# Reworking a nanobody against a bacterial DUF2200 protein, one variant at a time

The target was a DUF2200 domain-containing protein from Bacteria.

Target sequence: MDTVIYWFTGYDKEGLQAQLEKEVDIETFFAEAPQMHPNASKIKGVVCGVRVEEIADPLMQKIRWLDKLVDELAKGKAMEKVLRS

Starting nanobody: QVQLVESGGGLVQAGDSLRLSCAASGRSFSLYYMGWFRQALGKEREFVAVINRFGDGTYYTDSVKGRFTISRDNAKNTVYLQMNSLKPEDTAVYYCARGLLFSDYSGGYELLGFYWGQGTQVTVSS

The two are predicted to dock like this:
């Protein structure tokens, strides 16, 4: 279940699958996202010595935001805390 | 299109080490998650290890933690699996995988938008 991806990008199952089948790159994946979640800016923390909220390049920030959420799930953070409200 | 070519497999004895390599073709290697999966005879393919696109996040199945280390060299478009203290239970075909996205779900980890290589055999005798 790809709940974090759906929350972060606004894709539904069919939209996600279509982009994966088209083999889009990560830039296109985000550029064509139906709606990046407005609470993405609440994602904070350090990844690789850099605070994700301070990343200047918009594409790199989206990449690091999604990577941060997935890392939190992998480390056992509860879904309701991963999905910023 | 992407091609993944694994190497470094072989026959070894329990307690030995092996290092697997995977050379990836294609552009933008550094924007993808890389991973290793394995399939033992008569079993389903299982997750072994994944490394995030920047090399700063690694994830392992419990049975290999402390023994296996995944790493990547983005300048060489290569991912590695260092396998120490090998056991007969590690016998399998090891597949390199590349994914656009990484997802956690009940029962394991998943790469999405993935390609797999053809695999390299690792056999560990007792």
């Amino acid at each position: 279940m790809d709940t974090v991806i759906y929350w972060f990008t606004g894709y539904d199952k069919e939209g996600l699958q279509a982009q994966l089948e088209k083999e889009v790159d990560i830039e296109t994946f985000f550029a064509e996202a139906p709606q990046m979640h407005p609470n993405a800016s609440k994602i904070k923390g350090v990844v690789c010595g850099v605070r994700v909220e301070e990343i200047a390049d918009p594409l790199m920030q989206k990449i690091r935001w999604l990577d941060k959420l997935v890392d939190e799930l992998a480390k056992g953070k509860a879904m309701e805390k991963v999905l910023r409200s | 299109q992407v091609q993944l070519v694994e190497s470094g497999g072989g026959l070894v004895q329990a307690g030995d080490s092996l290092r697997l390599s995977c050379a990836a073709s294609g552009r933008s290697f550094s924007l993808y998650y890389m991973g290793w999966f394995r399939q033992a005879l008569g079993k389903e393919r299982e997750f072994v290890a994944v490394i995030n696109r920047f090399g700063d996040g690694t994830y392992y199945t419990d049975s290999v933690k402390g023994r296996f280390t995944i790493s990547r060299d983005n300048a060489k478009n290569t991912v590695y699996l260092q396998m120490n203290s090998l056991k007969p239970e590690d016998t399998a075909v090891y597949y390199c995988a590349r994914g656009l996205l990484f997802s956690d779900y009940s029962g394991g980890y998943e790469l999405l938008g993935f390609y797999w290589g053809q695999g390299t055999q690792v056999t560990v005798s007792s």

Every structure here was computed, and every change in binding is a prediction model's own estimate of how well the interface holds; nothing was measured.

## Y115N

The first variant carried one mutation, Y115N, in CDR3, with residues counted sequentially along the chain. It was predicted to leave the binder's hold on the target about as it was, so the starting design remained the parent. In the parent, the binder's Y115 lay against the target's E23, in a loop, and hydrogen-bonded to it. The shorter N115 kept only a trace of that contact, while the binder's Y105 picked up the target's M1. The tyrosine's contact with E23 therefore seemed to contribute little to the predicted binding.

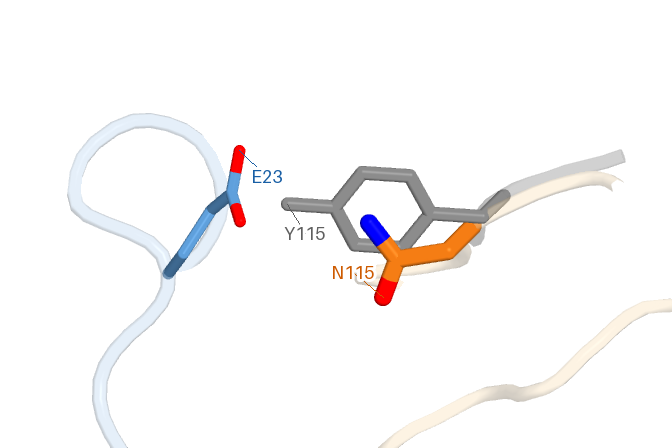
Close-up of Y115N, with the old side chain in gray, the new one in orange and the target's E23 in blue. These views use one predicted model apiece and draw its polar contacts as dashes; the text counts only contacts that most of the models share.

## F54I and F102L

The next variant paired F54I in CDR2 with F102L in CDR3. This binder was predicted to underperform the parent, which stayed in place. F54 had covered M60, I63 and R64 on a target helix, whereas I54 touched only C48, in a loop. At the other site, F102 had rested on V70 and L102 met M1 instead. Losses spread to neighbors too: Y33 came away from D67, and D56 gave up both C48 and its salt bridge with R64. A smaller, non-aromatic side chain at 54 may simply have covered less of the helix, but the two mutations were not separated.

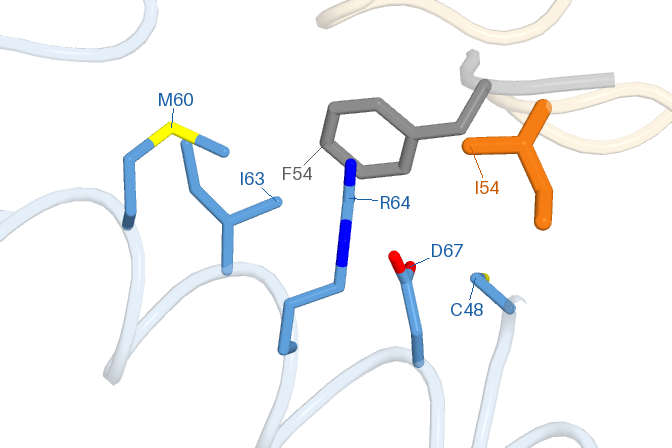
Close-up of F54I, with the target's C48, M60, I63, R64 and D67.

## L31V and Y115H

Here L31V in CDR1 was combined with Y115H in CDR3. Bearing both substitutions, the binder was predicted to bind the target far less strongly, and the parent was kept. L31 had sat on I26, a greasy residue in a target helix, and Y115 had held E23. In the variant, the model could not place either new side chain with any confidence. That leaves no contacts from which to read a cause, and no way to divide the blame. All we could say was that this pair was expected to cost a great deal.

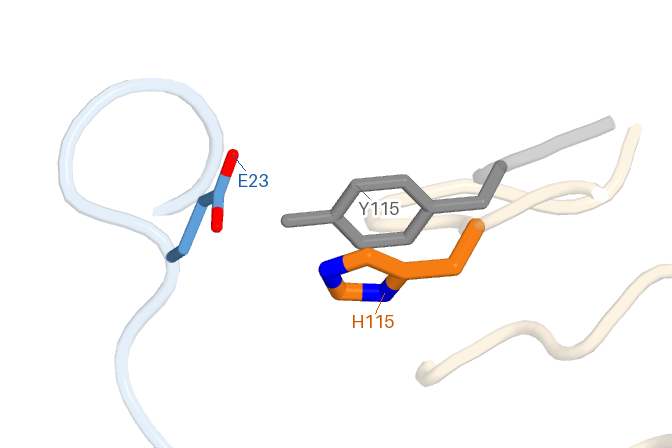
Close-up of Y115H, with the target's E23.

## Y33F and Y115R

This variant joined Y33F in CDR1 to Y115R in CDR3. With both in place, the binder was predicted to underperform the parent, so neither was carried forward. The arginine did find a partner: R115 lay against E23 and formed a salt bridge with it, as opposite charges would. Y33, however, had hydrogen-bonded to D67 on the target, and F33 only grazed that residue. Phenylalanine has no hydroxyl, which may be part of the loss. Contacts further off went as well, from Y59 to D71 and A74 and from F102 to V70, so the drop can't be pinned on one mutation.

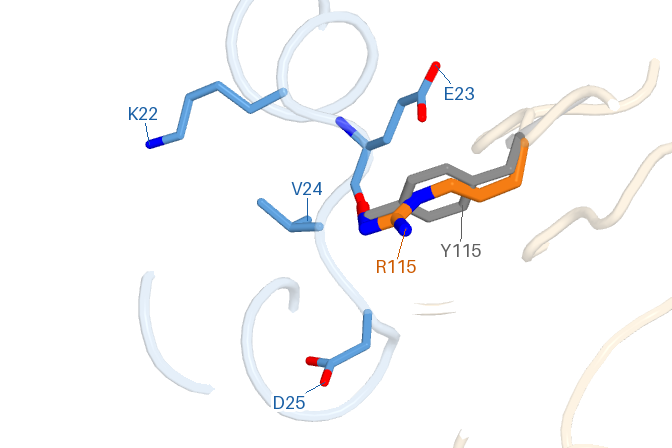
Close-up of Y115R, the old binder laid onto the new pose, with the target's K22, E23, V24 and D25.

## L100Y

Next came a single mutation in the middle of CDR3, L100Y. For the binder carrying it, the association with the target was predicted to be favored over the parent, and L100Y became part of the new parent. L100 had nestled against D25, I26 and F29. Y100 kept I26 and F29, added L20, and made a hydrogen bond to the backbone of V24. The whole pose shifted, bringing the binder's R27 into salt bridges with D25 and E27, while Y33 let go of D67 and F54 let go of M60. A likely reason for the gain is that tyrosine offers both an aromatic face for the greasy residues and a polar group for the backbone.

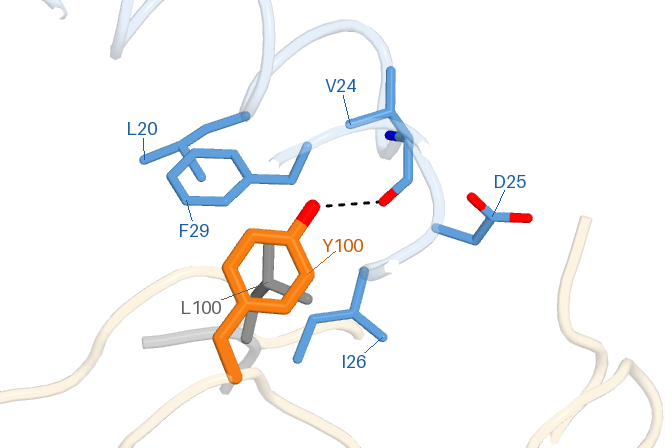
Close-up of L100Y, with the target's L20, V24, D25, I26 and F29.

## R27K and Y100H

On this new parent, R27K in CDR1 was tried together with Y100H in CDR3. The pair was predicted to leave the binder's hold on the target far looser, and the parent stood. R27 had bridged D25 and E27, and Y100 had covered L20, I26 and F29 while bonding to the backbone of V24. Neither K27 nor H100 was placed confidently. Lysine keeps the positive charge, whereas histidine is smaller and more polar than tyrosine, which might suit a greasy patch poorly. Still, this variant alone could not tell us which change mattered.

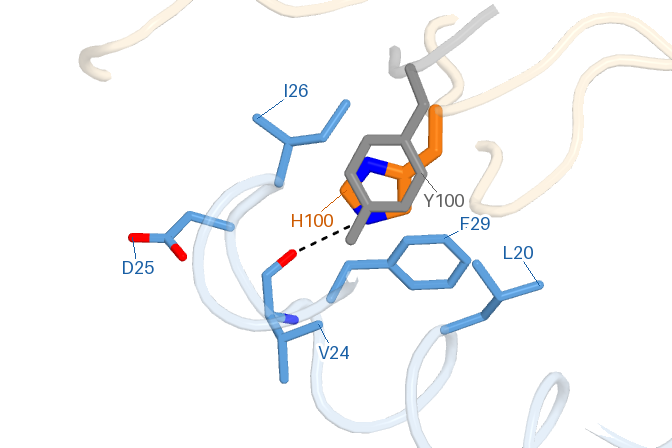
Close-up of Y100H, with the target's L20, V24, D25, I26 and F29.

## G113F

The next variant put a large aromatic ring near the end of CDR3, with G113F. The binder with this mutation was predicted to underperform the parent by a wide margin, and it was dropped. G113 had done little more than brush L20. F113 found no lasting contact with the target at all, and although L101 gained I5, R27 lost its salt bridges with D25 and E27. Glycine has no side chain, so the likeliest reading is that the bulk of phenylalanine was hard to accommodate there.

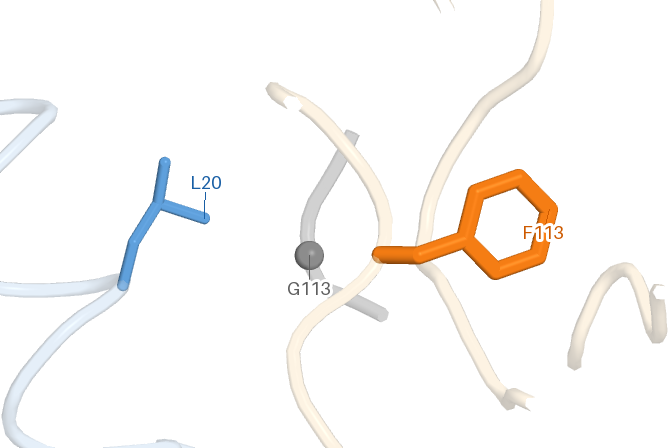
Close-up of G113F, with the target's L20.

## L31N and Y100L

This time L31N in CDR1 accompanied Y100L, which put the original leucine back at position 100. Bearing both substitutions, the binder was predicted to bind the target far less strongly, and the parent was retained. L31 had covered I26, M60 and I63, but N31 made only faint contact with D25 and I26. L100 still reached L20, I26 and F29, without the hydrogen bond to V24. The pose shifted, R27 lost its partners, and Y33 and F54 regained D67 and the M60–I63 stretch. Polar asparagine is a poor match for greasy neighbors, though the loss belongs to the pair.

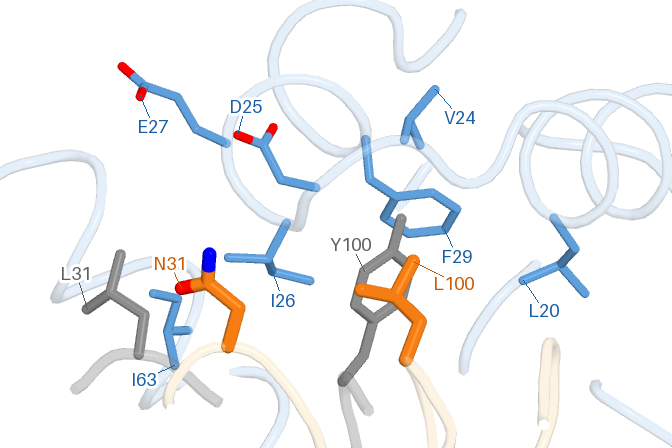
Close-up of L31N and Y100L, with the target's L20, V24, D25, I26, E27, F29 and I63.

## L112N

A single CDR3 mutation followed, L112N. With it in place, the binder was predicted to underperform the parent badly, and it went no further. L112 had sat against I5 and L20, two greasy residues on target helices. N112 gave up both and hydrogen-bonded to D2 instead. The pose moved, R27 again lost D25 and E27, and Y33 and F54 recovered some contacts of their own. The probable lesson is one of polarity: a single new hydrogen bond did not make up for the lost greasy contact.

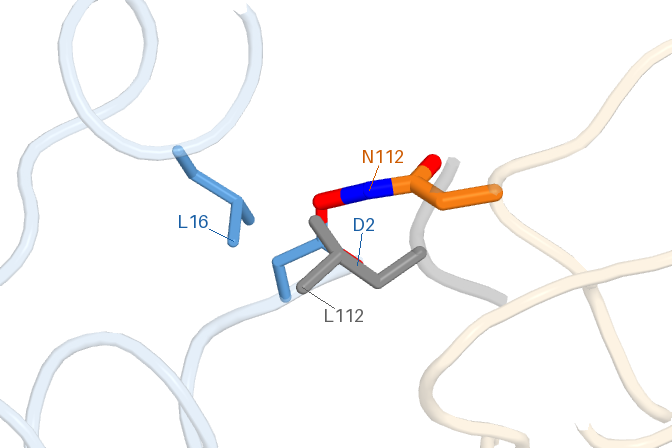
Close-up of L112N, the old binder laid onto the new pose, with the target's D2 and L16.

## D56P

In CDR2, D56P was tested alone. For the binder carrying it, the association with the target was predicted to be strongly disfavored relative to the parent, which was kept. That is striking, because D56 had made only slight contact with C48 in this parent; its salt bridge with R64 belonged to the starting design. The model gave no trustworthy position for P56. The contacts don't explain so large a drop.

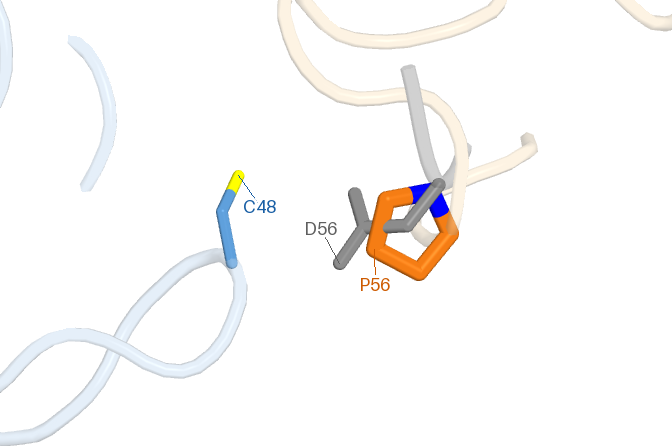
Close-up of D56P, with the target's C48.

## R27N and S28R

Two neighbors in CDR1 changed together, R27N and S28R. The pair was predicted to leave the binder's hold on the target about as it was, so the parent did not change. R27 had bridged D25 and E27, and S28 had hydrogen-bonded to E27. N27 held no stable contact, but R28 formed its own salt bridge with E27. In effect the positive charge moved one position along, and that may be why the prediction hardly stirred, even with the D25 bridge gone.

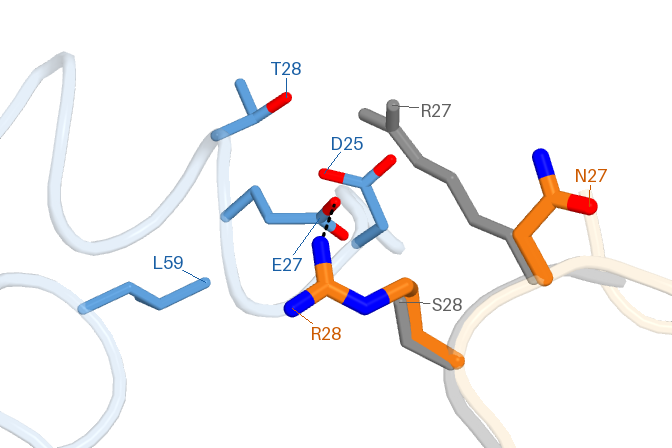
Close-up of R27N and S28R, with the target's D25, E27, T28 and L59.

## Y100W

Position 100 came up again, now as Y100W by itself. The binder with this mutation was predicted to underperform the parent by a large margin, and Y100 was kept. On paper the contacts looked healthy: W100 still lay against L20, I26 and F29, and touched V24 too. What disappeared was the hydrogen bond to the backbone of V24. That loss, or tryptophan's greater size, could account for the drop; the contacts don't decide between them.

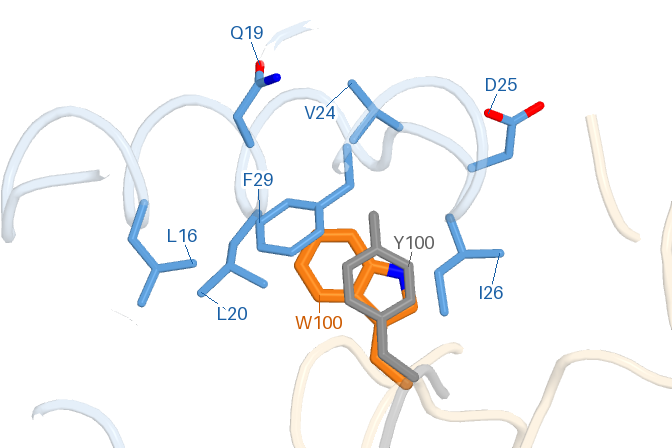
Close-up of Y100W, with the target's L16, Q19, L20, V24, D25, I26 and F29.

## F54M and Y115R

This variant combined F54M in CDR2 with Y115R in CDR3, a change seen earlier beside Y33F. Bearing both substitutions, the binder was predicted to bind the target more strongly, and the two became part of the new parent. F54 had touched C48 and R64; M54 kept only R64. Meanwhile R53 now sat near R64, a meeting of like charges. At the other site, R115 stayed against E23 and added a salt bridge. That pairing of opposite charges is a plausible source of the gain, but F54M was never tried without it.

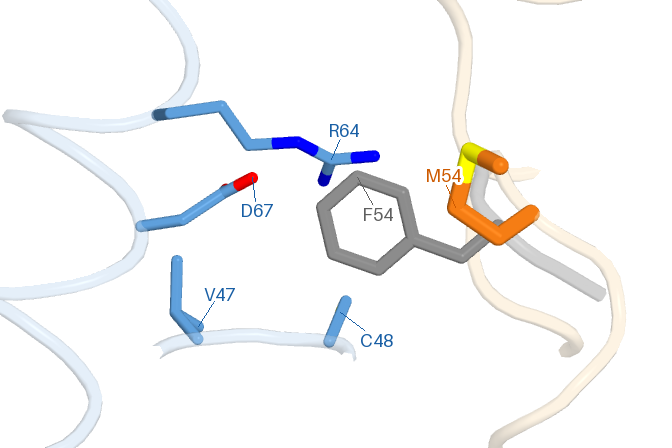
Close-up of F54M, with the target's V47, C48, R64 and D67.

## S28N

On the updated parent, S28N was a modest change in CDR1. With it in place, the binder was predicted to roughly match the parent, which was left alone. S28 had hydrogen-bonded to E27, and N28 did the same. R27 lost some of its contact with E27, at no clear cost. Both side chains are small and polar, which probably explains why the swap was neutral.

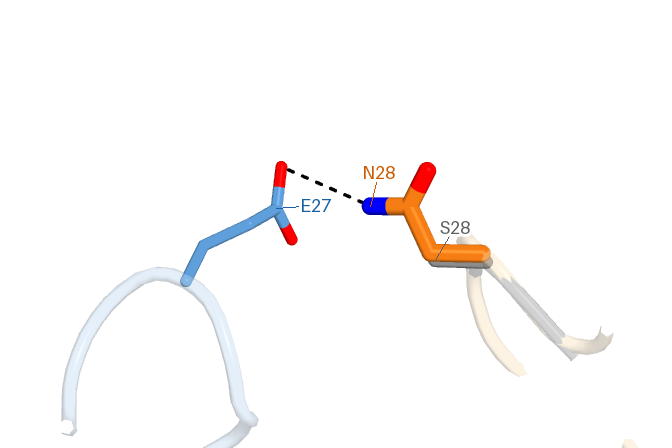
Close-up of S28N, with the target's E27.

## Y100H

Histidine returned at position 100, this time alone. For the binder carrying Y100H, the association with the target was predicted to be heavily disfavored relative to the parent, so Y100 stayed. As before, the model could not position H100 reliably against L20, I26, F29 and the V24 backbone. This showed that Y100H was enough for a large predicted loss without R27K beside it. Histidine's smaller, more polar ring may be a weak substitute on this greasy patch.

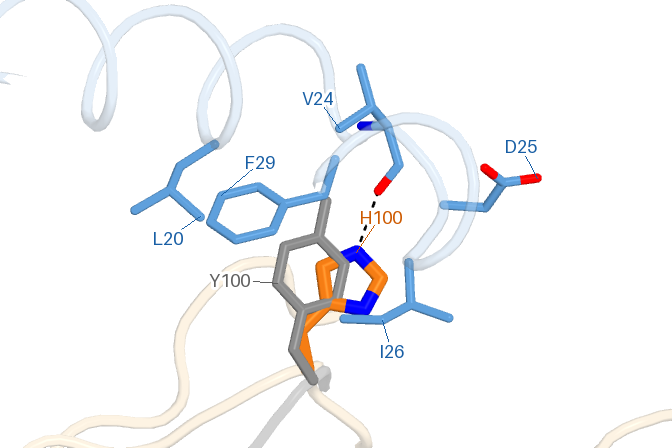
Close-up of Y100H, with the target's L20, V24, D25, I26 and F29.

## Y32G and Y100W

This variant set Y32G in CDR1 beside Y100W in CDR3. The pair was predicted to leave the binder's hold on the target much looser, and the parent was kept. Y32 had rested on I26 and hydrogen-bonded to its backbone, and glycine has no side chain to do either. Neither G32 nor W100 was placed with confidence. Y100W had already cost a great deal alone, so the share owed to Y32G stays open.

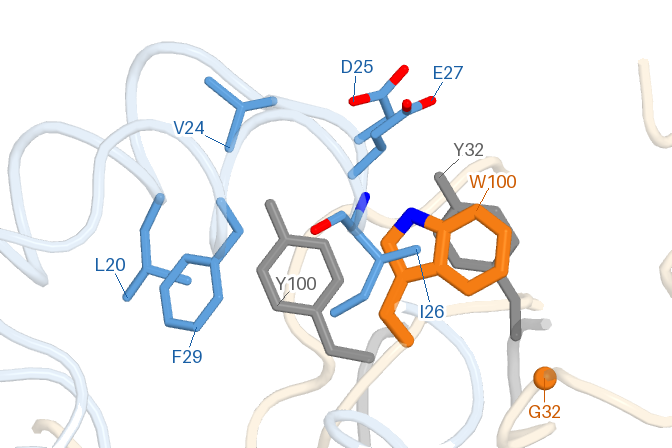
Close-up of Y32G and Y100W, with the target's L20, V24, D25, I26, E27 and F29.

## The design that came out ahead

The best design carried L100Y, F54M and Y115R, and was predicted to bind far more strongly than the starting nanobody.

Final nanobody: QVQLVESGGGLVQAGDSLRLSCAASGRSFSLYYMGWFRQALGKEREFVAVINRMGDGTYYTDSVKGRFTISRDNAKNTVYLQMNSLKPEDTAVYYCARGYLFSDYSGGYELLGFRWGQGTQVTVSS

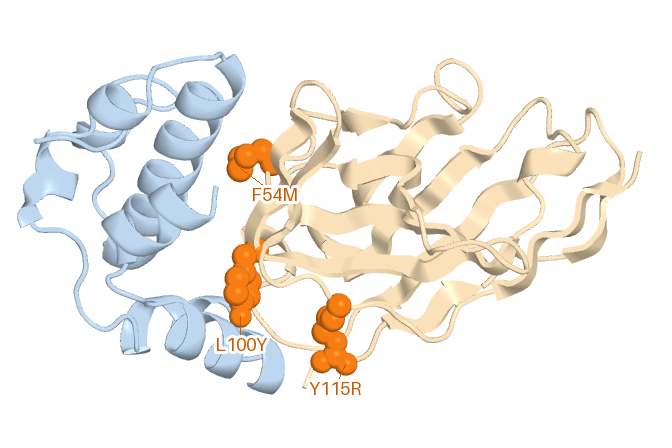
The whole final complex, with the target in pale blue, the binder in pale orange and the side chains that differ from the start as orange spheres.

## What this target wants from a binder

The predictions favor a binder that meets two kinds of surface at once: a greasy patch around L20, I26 and F29, and the acidic residues E23, D25 and E27 beside it.

Position 100 carried the clearest signal. Tyrosine was favored there, touching the patch and bonding to the V24 backbone. Leucine, tryptophan and histidine all fared worse, although the return to leucine was tested only alongside L31N. Position 112 favored a greasy side chain against I5 and L20, and asparagine alone was costly. Position 31 probably wants one too, facing I26, M60 and I63, but both of its changes came with partners.

Near the acids, a positive charge looked useful yet movable. It could sit at 27 or 28, and small polar residues at 28 were tolerated. At 115, arginine paired with E23 in both variants that carried it, but one was predicted better and the other worse, each with a second mutation. It is a promising choice rather than a settled one, and the same goes for methionine at 54.

As for what to avoid, the predictions speak against bulk at G113 and proline at D56, and they give no support to removing Y32, though that was never tested alone. They also warn against judging by contacts alone: tryptophan at 100 kept nearly all of them and was still predicted to bind far less strongly.